Engineer: The target is glutaredoxin 1 from Pseudomonadota: MITVYTKDFCPFCVQAKKQLDTMGFEYKEINIEADAKTRNWLIEQGHRTMPQIYHNGKLLVEGGAQGLAKLTEDEIRTLTGEFDFDISMKL

The starting nanobody, numbered sequentially along its chain, is: QVQLQESGGGLVQPGGSLRLSCAASGSILSGFNLGWYRQDPGKGRELVALINDGGYTIYAGSVKGRFTISRDNAKNTVYLEMSSLKPEDTAVYYCNAETDDFIDPEEEFWGQGTQVTVSS

The two are predicted to dock like this:
């Protein structure tokens, strides 16, 4: 699951979402102004700007909207879905 | 203390071109997102174009392919090249500079605006 972290009045956030919509990727949006815990977590990760784009708890791309814009549809698919992890869970 | 001054507005015929400039004084523009907004009388300001410190640009759909934003950090200036102008582009155009940082209080600066009129 792709997560796009956003804030209010963020045109680059709008552009990143538009790119994902146009390419046909599903994503979850979290607005940090409504979620102080998430905002603090992003600060702990070293972020100062929005948007930030994550996949399954890991940073998908550096550089936010600009970094995402450099990726082709196939590159995003590779980062998010072409890994069929063979999850052999050993306890 | 950033002060922004727009220039290059005026009256132009439909299909014409203009170049808007926005010069900054009092501080350097490095580290800012720079933008052009426009406003019709009695309406809110709408985004026309933005450019970040790294040169990544976004445009309103209504101007995409016709307008080009650029920045020259050495001249402390942001530009808007407007072509194929339409009567609907008639507005006051405002230059904007804003820090891109969600942690500290935002710094945001606006110019006084320059009138662009597209009319026969």
């Amino acid at each position: 699951m792709i997560t796009v972290y956003t804030k209010d009045f963020c045109p680059f956030c709008v552009q990143a979402k538009k790119q994902l919509d146009t390419m046909g990727f599903e994503y979850k949006e979290i607005n940090i102004e409504a979620d102080a815990k998430t905002r603090n977590w992003l600060i702990e990760q070293g972020h100062r700007t929005m948007p930030q784009i994550y996949h399954n708890g890991k940073l998908l791309v550096e550089g936010g909207a600009q970094g995402l814009a450099k990726l082709t549809e196939d590159e995003i698919r590779t980062l998010t879905g072409e890994f069929d992890f063979d999850i052999s869970m050993k306890l | 203390q950033v002060q922004l001054q727009e220039s290059g507005g005026g009256l132009v015929q439909p299909g014409g071109s203009l170049r808007l400039s926005c010069a900054a004084s009092g501080s350097i523009l490095s580290g800012f997102n720079l933008g052009w907004y426009r406003q019709d009388p009695g309406k809110g300001r709408e985004l026309v174009a933005l450019i970040n410190d790294g040169g990544y640009t976004i445009y309103a759909g209504s101007v995409k392919g016709r307008f080009t934003i650029s920045r020259d950090n050495a001249k402390n200036t942001v530009y808007l090249e407007m072509s194929s102008l339409k009567p609907e582009d008639t507005a006051v155009y405002y230059c904007n500079a804003e820090t891109d940082d969600f942690i500290d209080p935002e710094e945001e600066f606006w110019g006084q605006g320059t009138q662009v009129t597209v009319s026969s």

Analyst: All structures and outcomes here are predictions, with no measured affinities behind them.

Engineer: What happens with D to S at position 101, in the binder's CDR3?

Analyst: It scores about level with the parent, the best design so far, so D101 stays. Aspartate rests against the target's R48 and forms a salt bridge with it, while serine hydrogen-bonds to that residue's backbone. The new bond may offset the lost charge pair.

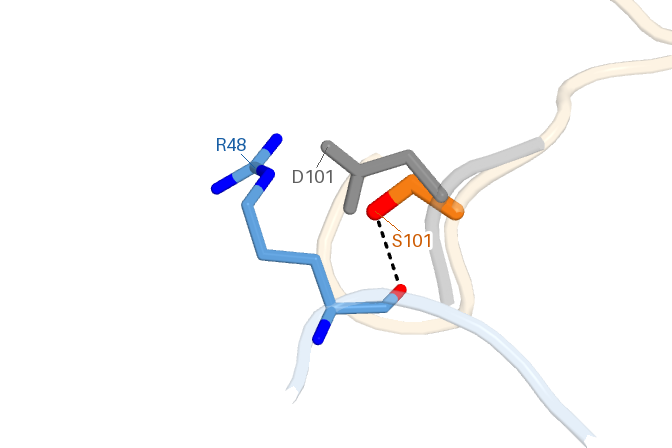
D to S at position 101 beside R48, with the old side chain gray, the new one orange and target residues blue. These views use one predicted model apiece and draw its polar contacts as dashes; the discussion ignores those that don't recur across predictions.

Engineer: And D to P at position 101?

Analyst: That scores far below the parent and is dropped. No reliable binding pose emerges. Since serine manages without the salt bridge to the target's R48, the likelier problem is proline's ring, which restricts the backbone and removes its amide hydrogen.

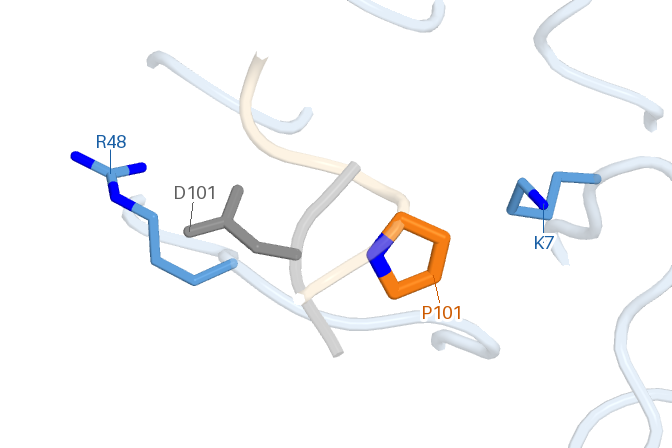
D to P at position 101, with the target's K7 and R48.

Engineer: Take L to F at position 50, N to I at position 52 and G to L at position 54 in CDR2, plus D to Q at position 104 in CDR3.

Analyst: This variant falls far below the parent, which stays. In the parent, L50 lies against the target's P11 and F12, N52 touches F12 and hydrogen-bonds to Q66, G54 grazes Q66, and D104 pairs with R48. The variant has no dependable pose. Crowding and lost polar bonds are plausible causes, but no edit is isolated.

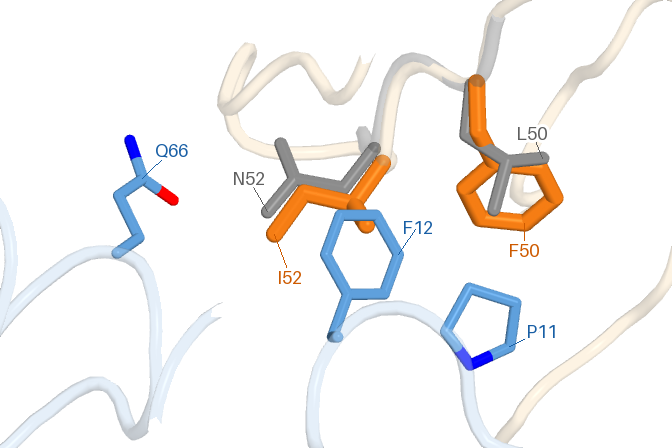
L to F at position 50 and N to I at position 52, laid onto the parent's pose by the target's P11, F12 and Q66.

Engineer: What about L to I at position 50 with Y to D at position 56?

Analyst: The pair scores far below the parent and is discarded, with no convincing pose. The binder's Y56 normally covers the target's F12, A65, Q66 and A69. Aspartate puts a short, charged group at that largely nonpolar patch, which looks more disruptive than swapping leucine for its isomer, though this variant cannot separate them.

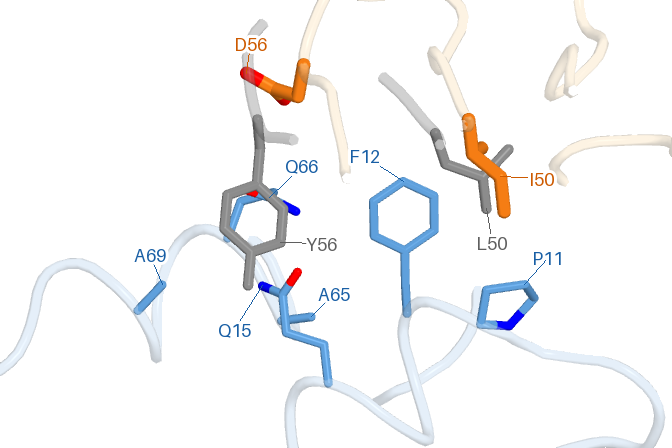
Y to D at position 56 and L to I at position 50, near the target's P11, F12, A65, Q66 and A69.

Engineer: Suppose it is Y to S at position 56 and I to N at position 58.

Analyst: That also lands far below the parent, so neither is kept. The binder's I58 sits against the target's P11, F12 and Q15, sharing F12 with the binder's Y56. Small polar replacements probably strip away that hydrophobic cover, and the prediction cannot settle on a pose.

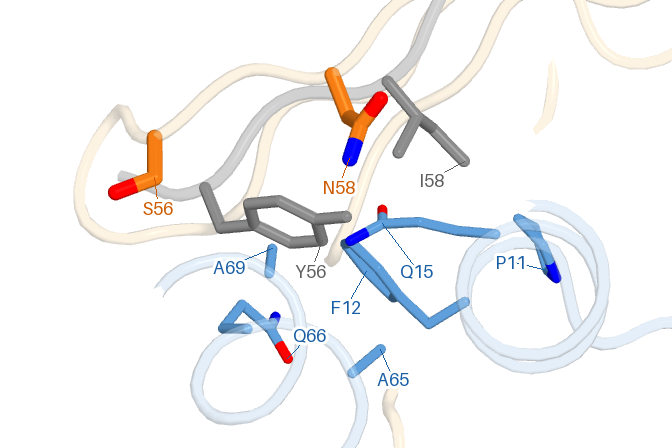
Y to S at position 56 and I to N at position 58, around the target's P11, F12, Q15 and Q66.

Engineer: How does N to G at position 33, in CDR1, fare?

Analyst: It scores far below the parent, and N33 is retained. The asparagine only brushes the target's F12, yet without it there is no trustworthy pose. So light a contact doesn't explain the loss. Perhaps the side chain supports neighboring loops, or glycine makes the backbone too flexible.

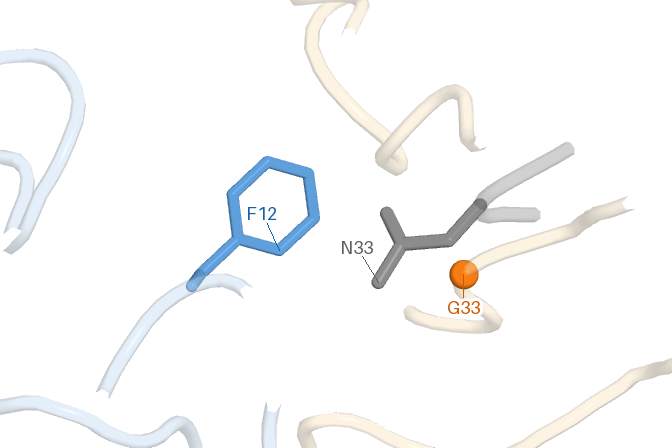
N to G at position 33, beside the target's F12.

Engineer: Consider G to H at position 54, Y to M at position 56, I to W at position 58 and D to L at position 100.

Analyst: The score is far below the parent's, and the set is dropped. No pose is well supported. The edits remove a ring from the target's F12 patch, add bulk near P11 and Q66, and replace an aspartate resting on T49. Hydrophobic character alone may not suffice without the shape to fit, but the cause remains unresolved.

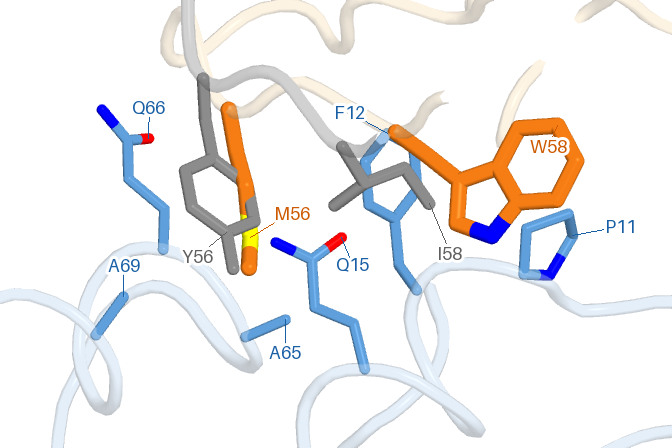
Y to M at position 56 and I to W at position 58, with the target's P11, F12, Q15 and Q66.

Engineer: What does I to V at position 103, in CDR3, do?

Analyst: It scores above the parent and becomes the new parent. Valine keeps isoleucine's packing against the target's I43 and R48, though the backbone hydrogen bond to R39 disappears. The contacts don't account for the gain. The smaller branched side chain may simply sit more comfortably there.

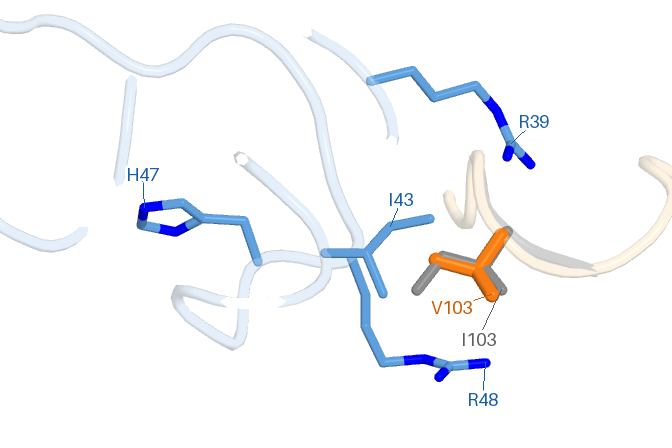
I to V at position 103, among the target's R39, I43, H47 and R48.

Engineer: With V103 in place, what about L to I at position 50 and Y to D at position 56 again?

Analyst: Once more the pair scores far below the parent and is rejected. The pose is again uncertain. Valine in CDR3 apparently cannot make up for disturbing CDR2's contacts around the target's F12.

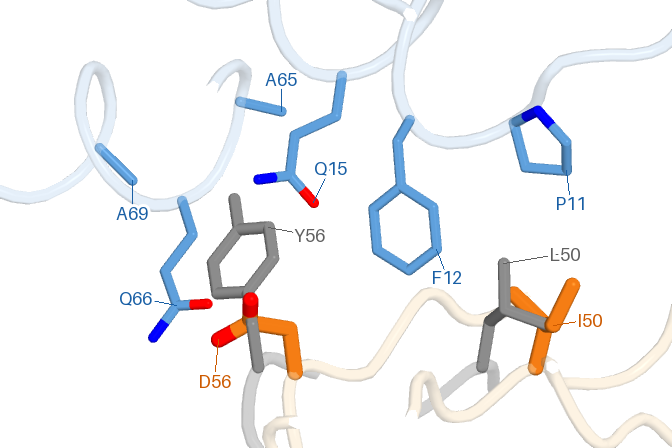
Y to D at position 56 and L to I at position 50, by the target's P11, F12, A65, Q66 and A69.

Engineer: And D to L at position 104 with E to R at position 106, both in CDR3?

Analyst: This variant comes in above the parent, and both edits carry forward. It gives up the salt bridges from D104 to the target's R48 and from E106 to the target's K7. L104 finds no lasting contact, but R106 lies against the target's F9, and the binder's E98 now pairs with K7. Arginine's flat, charged end suits an aromatic ring, which may help, although neither edit is tested alone.

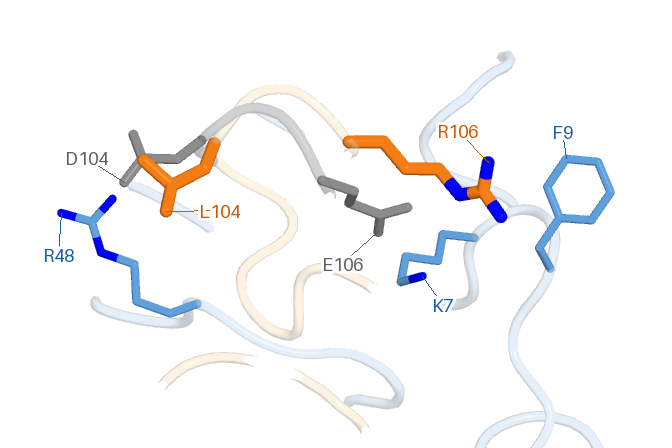
E to R at position 106 and D to L at position 104, with the target's K7, F9 and R48.

Engineer: What follows from V to L at position 103 and R to V at position 106?

Analyst: A score far below the parent's, so V103 and R106 remain. L103 still meets the target's I43 and R48, but V106 no longer reaches F9, and the binder's E98 loses its salt bridge to K7. Those losses could explain the drop, though leucine may also fit less well.

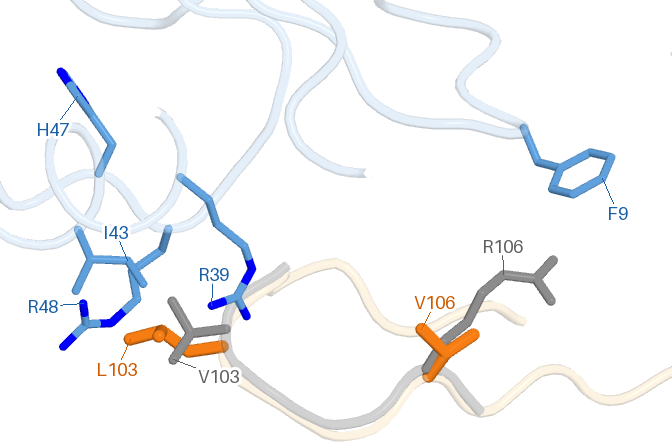
V to L at position 103 and R to V at position 106, near the target's F9, I43 and R48.

Engineer: Take Y to F at position 56 and T to A at position 57, with D to A at position 100 and E to N at position 108.

Analyst: Together they score above the parent and are all adopted. F56 covers the target's F12, A65, Q66 and A69 as tyrosine did, so the hydroxyl seems dispensable. Position 100 still only skims the target's R48 and T49, positions 57 and 108 stay clear of the target, and R106 slips off F9. Nothing in these contacts explains the improvement or credits any one edit.

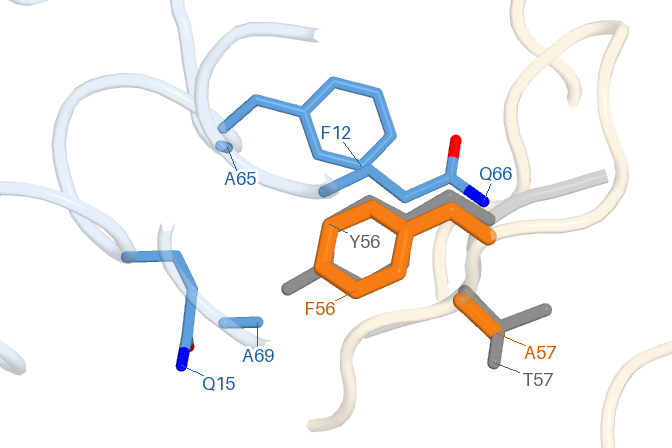
Y to F at position 56 and T to A at position 57, with the target's F12, A65, Q66 and A69.

Engineer: How about D to T at position 101 and F to Q at position 102?

Analyst: They score far below the parent and are discarded. The binder's F102 nestles among the target's I32, R39, I43, H47, R48, T49 and M50. Glutamine keeps the backbone bonds to R39 and R48 and adds a hydrogen bond to H47's backbone, but packs only against R48. T101 bonds to R48's backbone as the tolerated serine did, so the vacated pocket is the likelier cause.

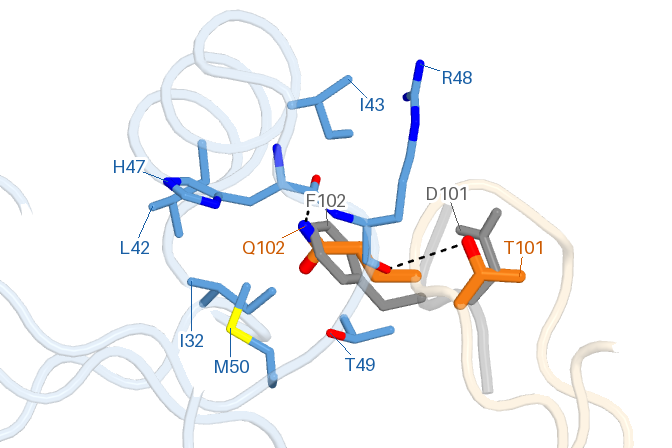
F to Q at position 102 and D to T at position 101, among the target's I32, I43, H47, R48 and M50.

Engineer: What of L to I at position 50 with E to I at position 98, in CDR3?

Analyst: The variant scores roughly even with the parent, which is kept. I50 touches the target's P11 and F12 just as leucine does. Position 98 trades a faint contact with K7 for packing on F9, which the binder's R106 also regains. Isoleucine's tolerance at 50 suggests that aspartate at 56 drove the earlier paired losses.

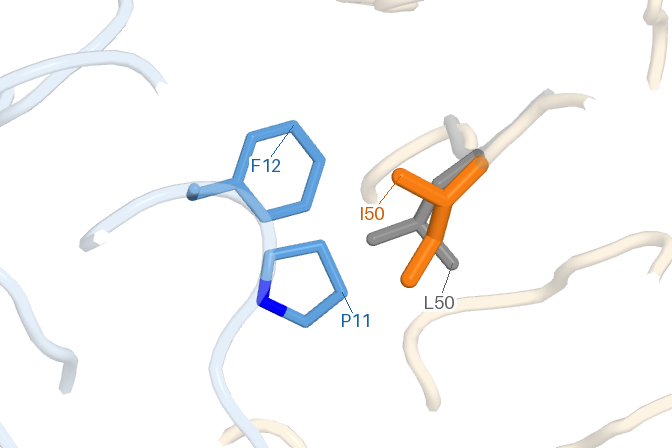
L to I at position 50, against the target's P11 and F12.

Engineer: And G to N at position 54 with E to D at position 98?

Analyst: This one scores above the parent and replaces it. N54 lightly touches the target's Q66, where glycine had no stable contact, and the shorter acid at 98 grazes F9 instead of K7. The binder's N52 recovers its hydrogen bond to Q66, and R106 returns to F9. The benefit may come from positioning those neighbors, but it cannot be split between the edits.

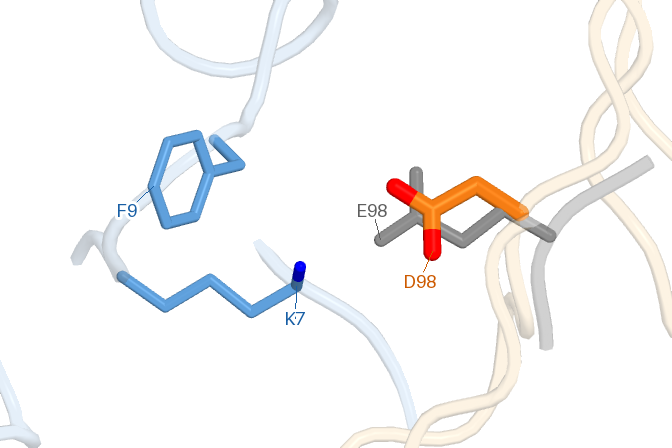
E to D at position 98, near the target's K7 and F9.

Engineer: What happens with D to L at position 98 and F to Y at position 102?

Analyst: It scores below the parent, so both are dropped. L98 skims the target's F9 as aspartate did. Y102 retains most of the pocket and the backbone bonds, loses packing on R39, reaches K7 and hydrogen-bonds to H47's backbone. Burying a hydroxyl may cost more than that bond repays, though the lost charge at 98 could also matter.

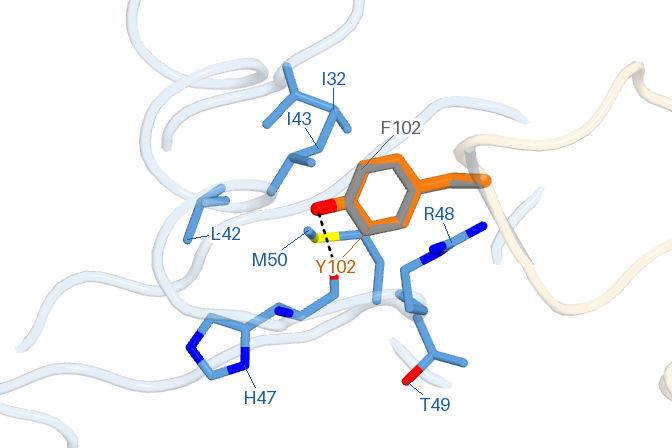
F to Y at position 102, among the target's I32, I43, H47, R48 and M50.

Engineer: Consider N to H at position 52, I to V at position 58, D to A at position 98 and D to R at position 101.

Analyst: That set scores far below the parent and is not kept. H52 loses the hydrogen bond to the target's Q66, V58 falls short of P11, and the binder's F56 leaves A65 and A69. R101 puts a positive charge beside the target's R48 in place of a salt bridge. New contacts with the target's K7, F9 and E33 apparently don't compensate, and the blame may be shared.

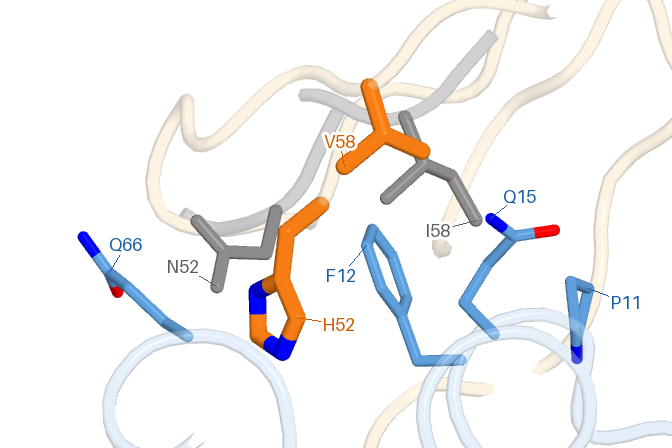
I to V at position 58 and N to H at position 52, with the target's P11, F12, Q15 and Q66.

Engineer: And F to R at position 102 with R to F at position 106?

Analyst: The swap scores far below the parent, which stands. R102 loses the pocket and its backbone bonds, barely reaching the target's K7, R48 and T49, while F106 fails to hold F9. The binder's A100 and D101 form new backbone bonds to K7 and M50 respectively, suggesting a shifted loop. Arginine probably suits neither the greasy pocket nor its positive rim.

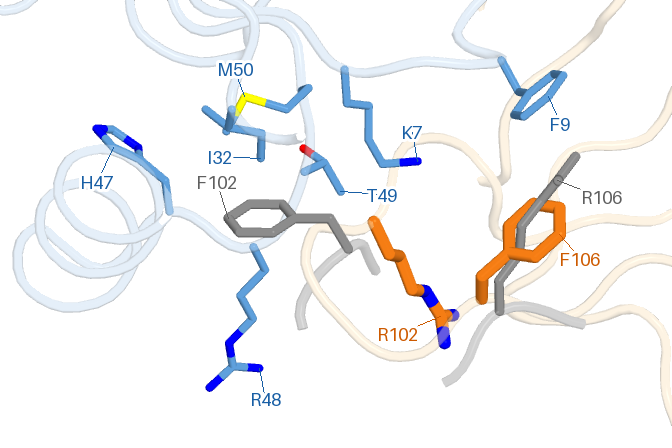
F to R at position 102 and R to F at position 106, with the target's K7, F9, I32, R48 and T49.

Engineer: Which design is best overall?

Analyst: The current parent, which scores far above the start and has a confidently predicted interface. It carries N54, F56, A57, D98, A100, V103, L104, R106 and N108: QVQLQESGGGLVQPGGSLRLSCAASGSILSGFNLGWYRQDPGKGRELVALINDNGFAIYAGSVKGRFTISRDNAKNTVYLEMSSLKPEDTAVYYCNADTADFVLPRENFWGQGTQVTVSS

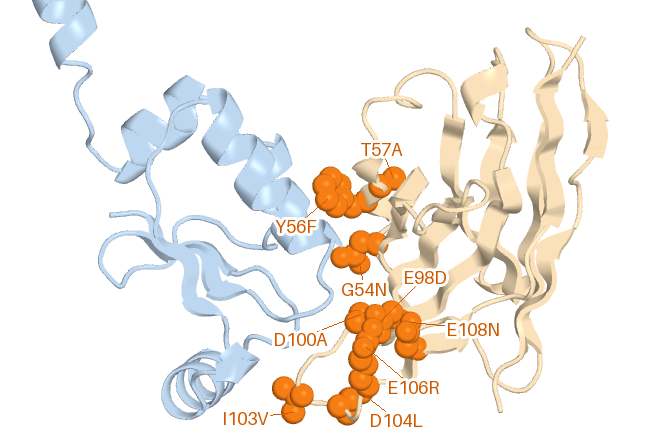
The whole final complex, with the target pale blue, the binder pale orange and side chains that differ from the start as orange spheres.

Engineer: What does this target want from a binder?

Analyst: The predictions favor nonpolar cover at two sites. Around the target's P11 and F12, that means the binder's framework L47, leucine or isoleucine at 50, an aromatic ring at 56 and isoleucine at 58, with N33 retained and N52 bonding to the target's Q66. In the pocket lined by the target's I32, I43 and M50, they favor phenylalanine at 102, held by backbone bonds, with valine beside it at 103. At the edges, aspartate or serine at 101 suits the target's R48, and arginine at 106 can rest on its F9.

They disfavor glycine at 33 and proline at 101. From combined edits, and so less certainly, they argue against small polar residues at 56 and 58, polar or charged ones at 102, and a positive charge facing the target's R48. Peripheral salt bridges appear more expendable than the central packing.